Student: The target is a GIY-YIG nuclease family protein from Fusobacteriota: MYFVYMLGCGDGSVYTGITNDVEKRMEAHRRGEGAKYTRGRGPFELFSLWETKTKSQACRVEYFIKKHTKKKKVLFYTDREYLARLIYEEKGIEIKKLS

The starting binder is a nanobody, numbered sequentially along its chain: QGQLVESGGGLVQPGGSLRLSCADAGDTSNTVLMAWYRQAPGKERELVARIYIDGSISYADFVKGRFTISRDNAKSTLYLQMNSLKPEDTAMYYCARLTRILTPSGGLYWGQGTRVTVSA

Predicted complex (target, then binder):
Amino acid sequence: MYFVYMLGCGDGSVYTGITNDVEKRMEAHRRGEGAKYTRGRGPFELFSLWETKTKSQACRVEYFIKKHTKKKKVLFYTDREYLARLIYEEKGIEIKKLS
Amino acid sequence: QGQLVESGGGLVQPGGSLRLSCADAGDTSNTVLMAWYRQAPGKERELVARIYIDGSISYADFVKGRFTISRDNAKSTLYLQMNSLKPEDTAMYYCARLTRILTPSGGLYWGQGTRVTVSA
């Protein structure tokens, strides 16, 4: 079981990441140790969390999200089903929105 | 703010059952998930079960259907029903809550733990 998340940063940017341990990863982010990109950009808000069956799928979902425009990314975390529908149609990947 | 208090631990024989409770007196409005973790002497803390805000549940592989996580939203209480207990389940059990807003001082909260001992 793996996870994909979108994290709102204090400067208004949005970070996409993956993890196999949500609590540990969020702890790292809140302490400023989560990623090089997010260092110094707190406080954070967890915008969305998805579940995938494998790490490979999570990596593919992460890449899929990152290649889209900011406008499209907003739809990914604000619309309940948009990313799940789009990535299934384009890549055949099943994801479940957990939050 | 956001105090988690576990209870229901104790000494039980192999094959026995216990029900753990976690009272959550804090503001739960931005909760993403709640979880049970355990830590045996000399080992790292490990996930037992999670319940997400959407109601989805996940269990660690070692649970194998023996434990059930649930939440009573009206009482702001998280439960772990543990059946078919084994000596290897002996540990301190901790409740955790993750919120959407993450700050240096907040976002992930832990209780003090409740001890479970499974011994013949």

Where do they meet?

Tutor: All structures and binding outcomes here are computed predictions, not measurements. The nanobody covers the target's helical Glu23, Met26 and Arg30, the stretch from Phe44 to Leu49, and the terminal strand from Lys96 to Ser99. Each variant is compared with the template, the best design so far.

Student: Does L33R with L102I do anything to binding?

Tutor: Yes, it greatly weakens predicted binding. In the template, CDR1's Leu33 touches target Glu23, while CDR3's Leu102 nestles against target Met26, Arg30 and Phe44. The variant has no reliable placement, and neither change can be blamed alone.

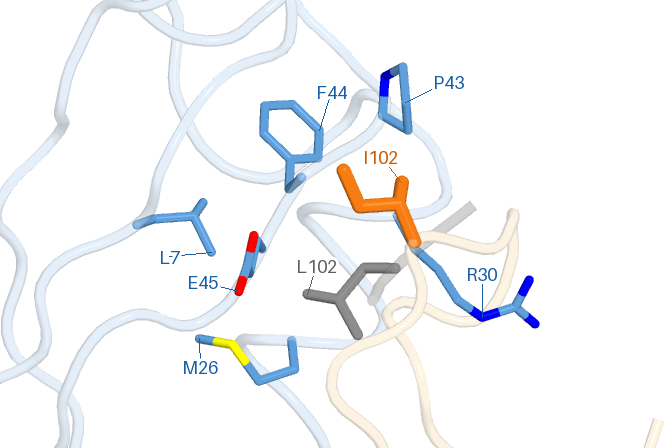
L102I overlaid on the template's pose near target Met26 and Phe44, with the old side chain gray, the new orange and target residues blue. These views use one predicted model apiece and draw its polar contacts as dashes; the discussion ignores those that don't recur across predictions.

Student: Would you expect V32L with D54G to loosen the hold?

Tutor: Yes, the modelled hold loosens. CDR1's residue 32 still meets target Leu46, but CDR2's Gly54, lacking a side chain, only grazes target Leu98, where Asp54 rests. Binder Ile53 also loses contact with target Ser99.

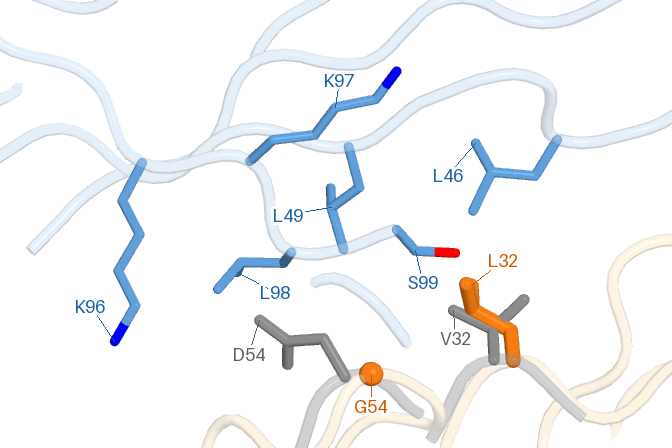
V32L and D54G near target Leu46 and Leu98.

Student: How's binding affected by R100I?

Tutor: Very negatively, in the prediction. CDR3's Arg100 pairs backbones with target Leu46, and its side chain hydrogen-bonds to that backbone and to target Ser99. Isoleucine cannot make those side-chain bonds, which may explain why no convincing complex emerges.

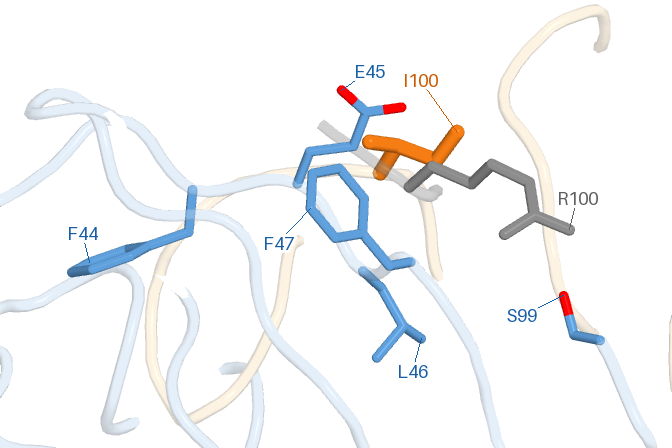
R100I overlaid on the template's pose near target Leu46 and Ser99.

Student: Is R100L expected to enhance or reduce affinity?

Tutor: It's expected to reduce it sharply. Leucine also lacks arginine's long, polar reach, and the binder's placement is uncertain.

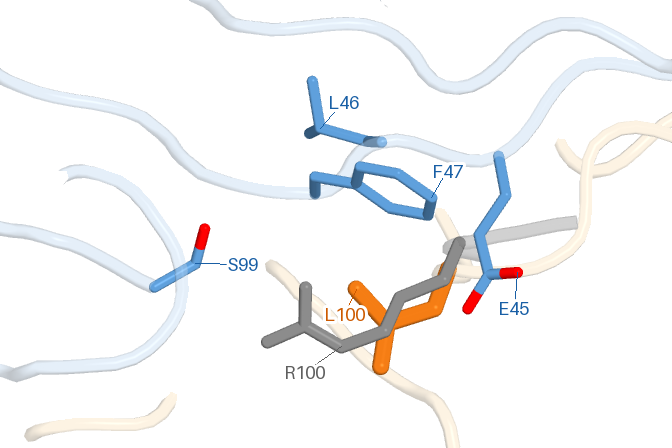
R100L near target Leu46 and Ser99.

Student: If we make L33N and I53Y, do we lose affinity?

Tutor: Yes, predicted affinity falls steeply. A polar amide replaces the leucine against target Glu23, and a bulky ring replaces the isoleucine against target Ser99. Without a dependable pose, the cause stays unclear.

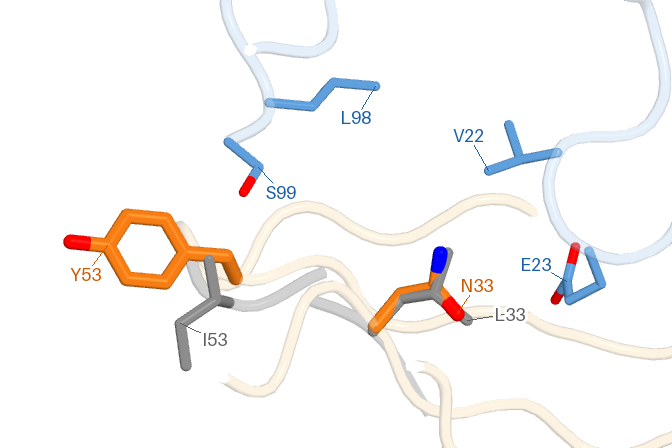
L33N and I53Y overlaid on the template's pose near target Glu23 and Ser99.

Student: With I53V and S58N, is binding increased, decreased or unchanged?

Tutor: Predicted binding is increased, and this becomes the template. In CDR2, Val53 keeps the contact with target Ser99. Ser58 has no steady partner, whereas Asn58 touches target Met1 and hydrogen-bonds to target Glu51. The longer amide plausibly helps, though the changes aren't separated. Binder Arg50 loses its salt bridge to target Asp21.

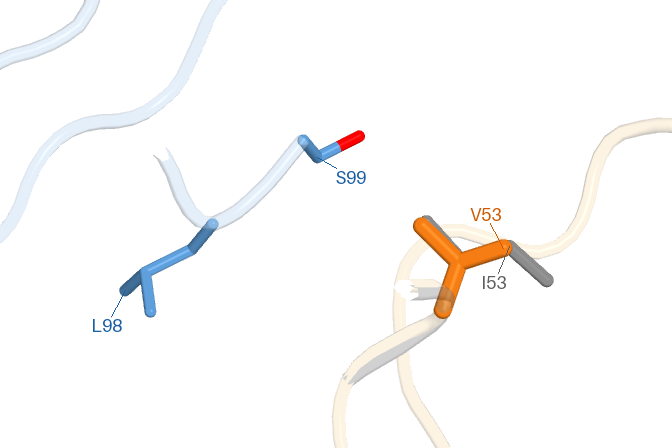
I53V near target Leu98 and Ser99.

Student: Does R100L do anything on this template?

Tutor: Yes, it again severely weakens predicted binding. No trustworthy pose appears, so the new CDR2 apparently cannot compensate for losing arginine's side-chain hydrogen bonds.

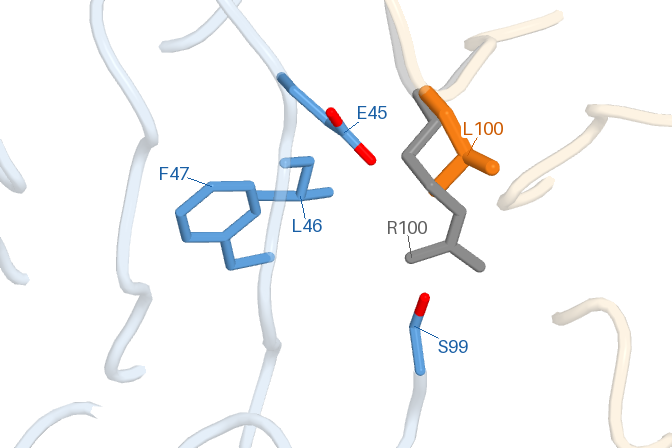
R100L beside target Glu45, Leu46 and Ser99.

Student: Would L102P with G106E loosen the hold?

Tutor: Yes, the predicted hold loosens drastically, with no settled pose. Proline lacks the amide hydrogen that binder Leu102 can offer in backbone pairing with target Phe44. Glutamate adds bulk and charge where binder Gly106 skims target Arg30. Either could contribute.

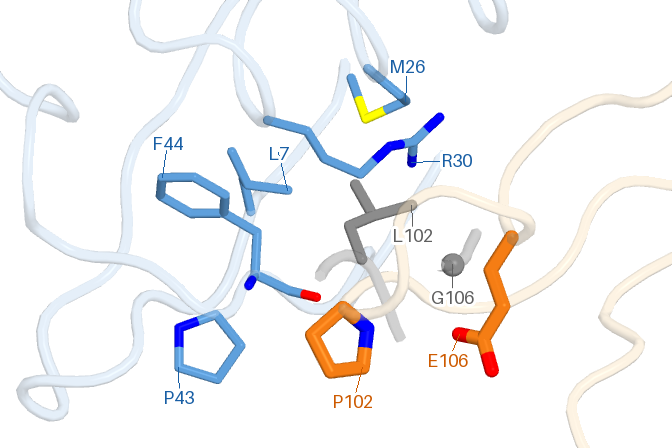
L102P and G106E near target Met26, Arg30 and Phe44.

Student: How's binding affected by D54N?

Tutor: Positively, by prediction, and the change is carried forward. Asn54 keeps aspartate's contact with target Leu98 and adds a hydrogen bond to target Lys97's backbone. The similarly sized amide can donate a hydrogen bond, which probably suits this strand.

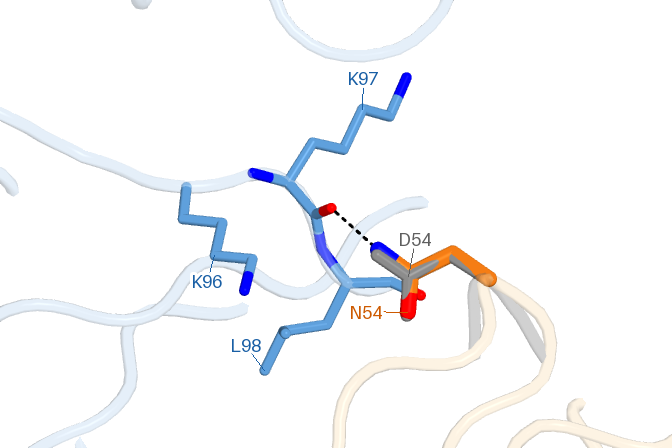
D54N near target Lys97 and Leu98.

Student: Should V32N with L102F enhance or reduce affinity?

Tutor: A large reduction is expected. Binder residue 32 turns polar beside hydrophobic target Leu46, and phenylalanine may crowd leucine's niche by target Met26 and Phe44. Both are guesses, since the variant's placement is unreliable.

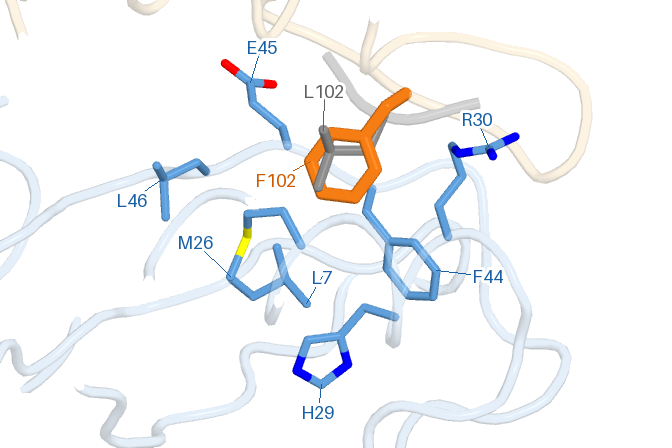
L102F near target Met26, Arg30 and Phe44.

Student: If we make N58L and L98S, do we lose affinity?

Tutor: Yes, predicted affinity drops heavily. Leu58 gives up asparagine's contacts with target Met1 and Glu51. CDR3's residue 98 trades packing against target Met26 for a hydrogen bond to target Glu23, while binder Tyr37 and Arg50 lose their bonds to that glutamate. One new bond can come with several losses.

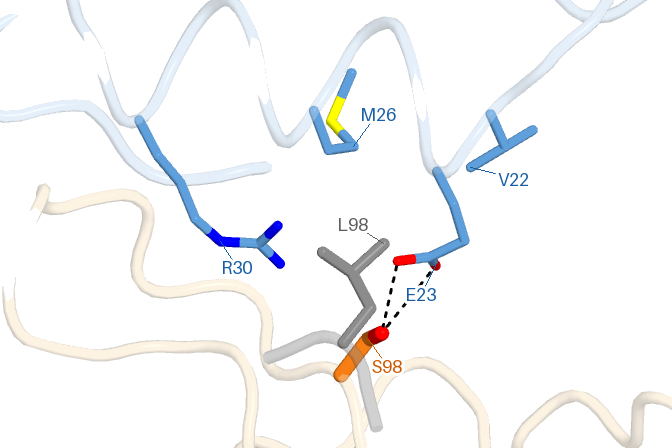
Binder L98S near target Glu23 and Met26.

Student: How would you classify binding with L98N and R100F?

Tutor: Greatly decreased, in the prediction, with no credible pose. Asparagine replaces a hydrophobic partner for target Met26, and phenylalanine cannot reproduce arginine's side-chain bonds to target Leu46 and Ser99. Both may matter.

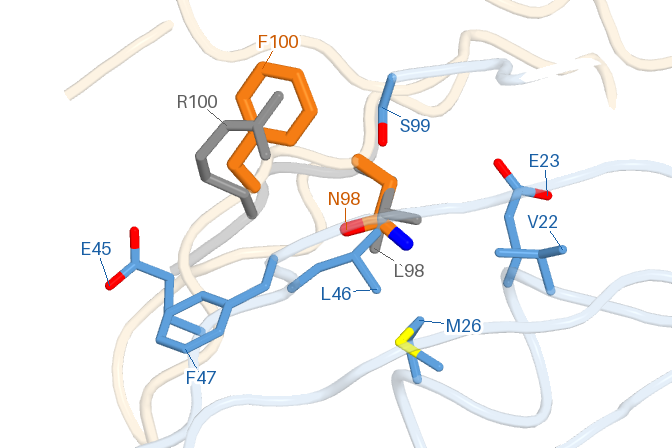
R100F and L98N near target Met26, Leu46 and Ser99.

Student: Does R100I do anything on the current template?

Tutor: Yes, it weakens predicted binding. Ile100 keeps the backbone pairing with target Leu46 and leans on target Glu45, but arginine's side-chain hydrogen bonds disappear, as does binder Asn58's bond to target Glu51. Backbone pairing alone seems a poor substitute.

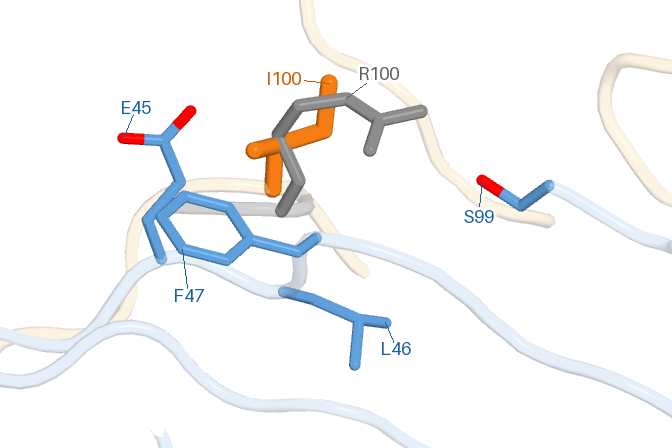
R100I near target Glu45, Leu46 and Ser99.

Student: Would you expect N54L with T99S to loosen the hold?

Tutor: No, the modelled hold tightens, and both changes enter the template. Leu54 gives up asparagine's hydrogen bond but lies against target Lys97, Leu98 and Ser99. Binder Ser56 also loses its bond to target Lys96. Binder residue 99 has no steady target contact either way, so broader packing is the likelier explanation, though it isn't isolated.

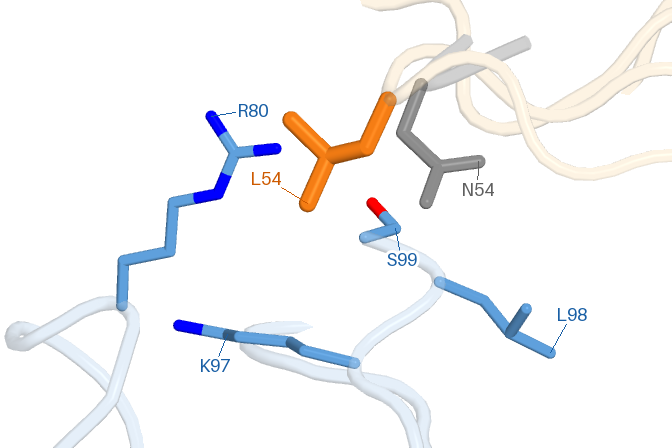
N54L near target Lys97, Leu98 and Ser99.

Student: How's binding affected by R100K with I101R?

Tutor: Predicted binding hardly moves, so the template stays. Lys100 keeps the backbone pairing and forms a salt bridge with target Glu45, perhaps offsetting arginine's lost hydrogen bonds. Arg101 abandons isoleucine's packing against that glutamate and merely brushes target Phe44.

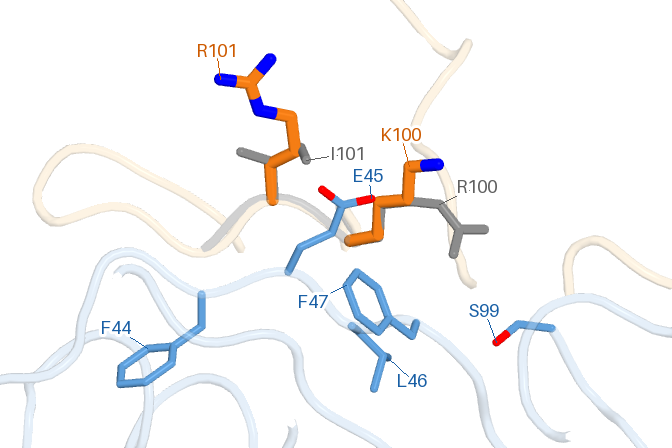
R100K and I101R near target Phe44, Glu45 and Leu46.

Student: Is T103D with P104Y expected to enhance or reduce affinity?

Tutor: It's expected to do neither, and the template stands. Both CDR3 positions lose backbone hydrogen bonds to target Arg30. Possibly in compensation, binder Arg100 gains a salt bridge with target Glu45, and binder Leu108 gains packing and a backbone hydrogen bond with target Glu27.

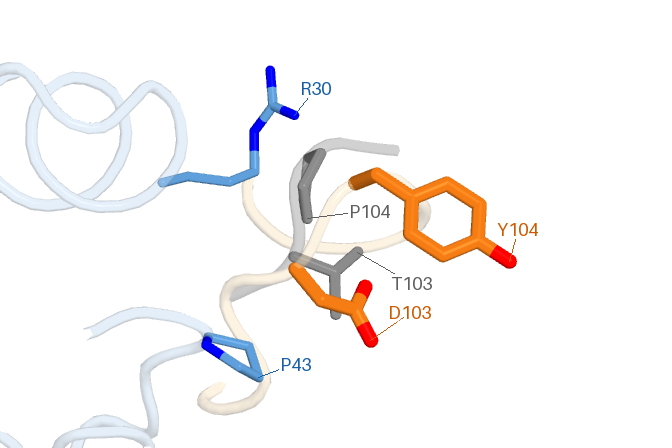
T103D and P104Y near target Arg30 and Pro43.

Student: If we make L98F and P104D, do we lose affinity?

Tutor: Yes, predicted affinity falls sharply. The local contacts don't explain it: Phe98 still meets target Met26, and Asp104 keeps the backbone bond to target Arg30. Elsewhere, binder Arg50 and Asn58 lose their respective bonds to target Asp21 and Glu51, the former being present again in this template.

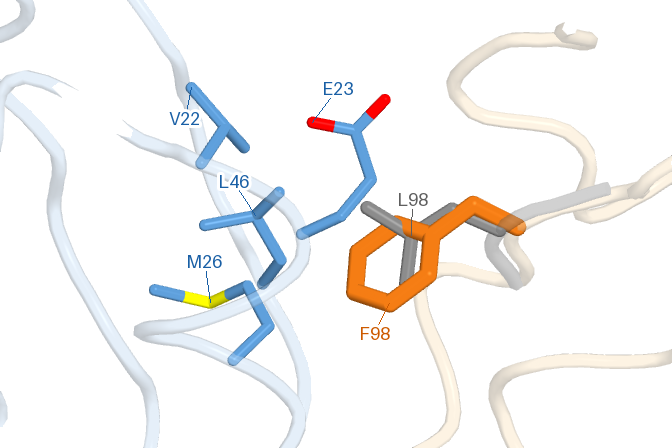
Binder L98F near target Met26 and Leu46.

Student: Which design is best overall?

Tutor: The one carrying I53V, D54L, S58N and T99S. Its interface is confidently modelled, and it is predicted to bind far better than the start: QGQLVESGGGLVQPGGSLRLSCADAGDTSNTVLMAWYRQAPGKERELVARIYVLGSINYADFVKGRFTISRDNAKSTLYLQMNSLKPEDTAMYYCARLSRILTPSGGLYWGQGTRVTVSA

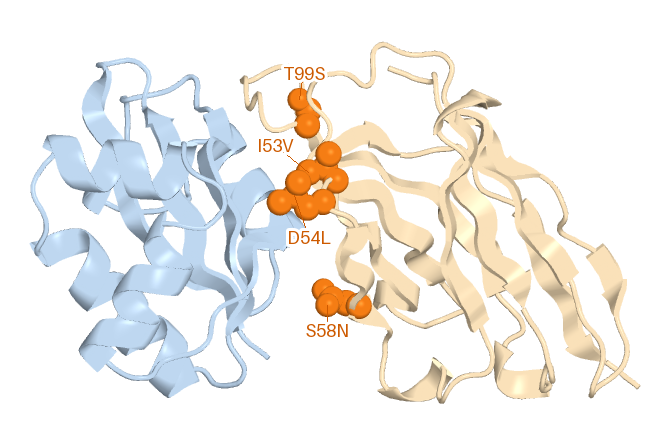
The final complex, with the target pale blue, the binder pale orange and side chains differing from the start as orange spheres.

Student: So what does this target want from a binder?

Tutor: The predictions favor a CDR3 that pairs backbones with target Phe44 and Leu46. At binder position 100 they favor a long, positive side chain: arginine, or lysine, which is tolerated alongside I101R. They also favor keeping binder Leu98 and Leu102 against target Met26, and binder Tyr37 and Arg50 bonded to target Glu23. The gains all involve CDR2, with leucine at 54 along the target's terminal strand and asparagine at 58 reaching target Glu51. Binder positions 103 and 104 allow some variation.

They argue against hydrophobic replacements at binder position 100. Replacing binder Val32, Leu33, Leu98 or Leu102 also looks risky, though that evidence comes only from paired changes.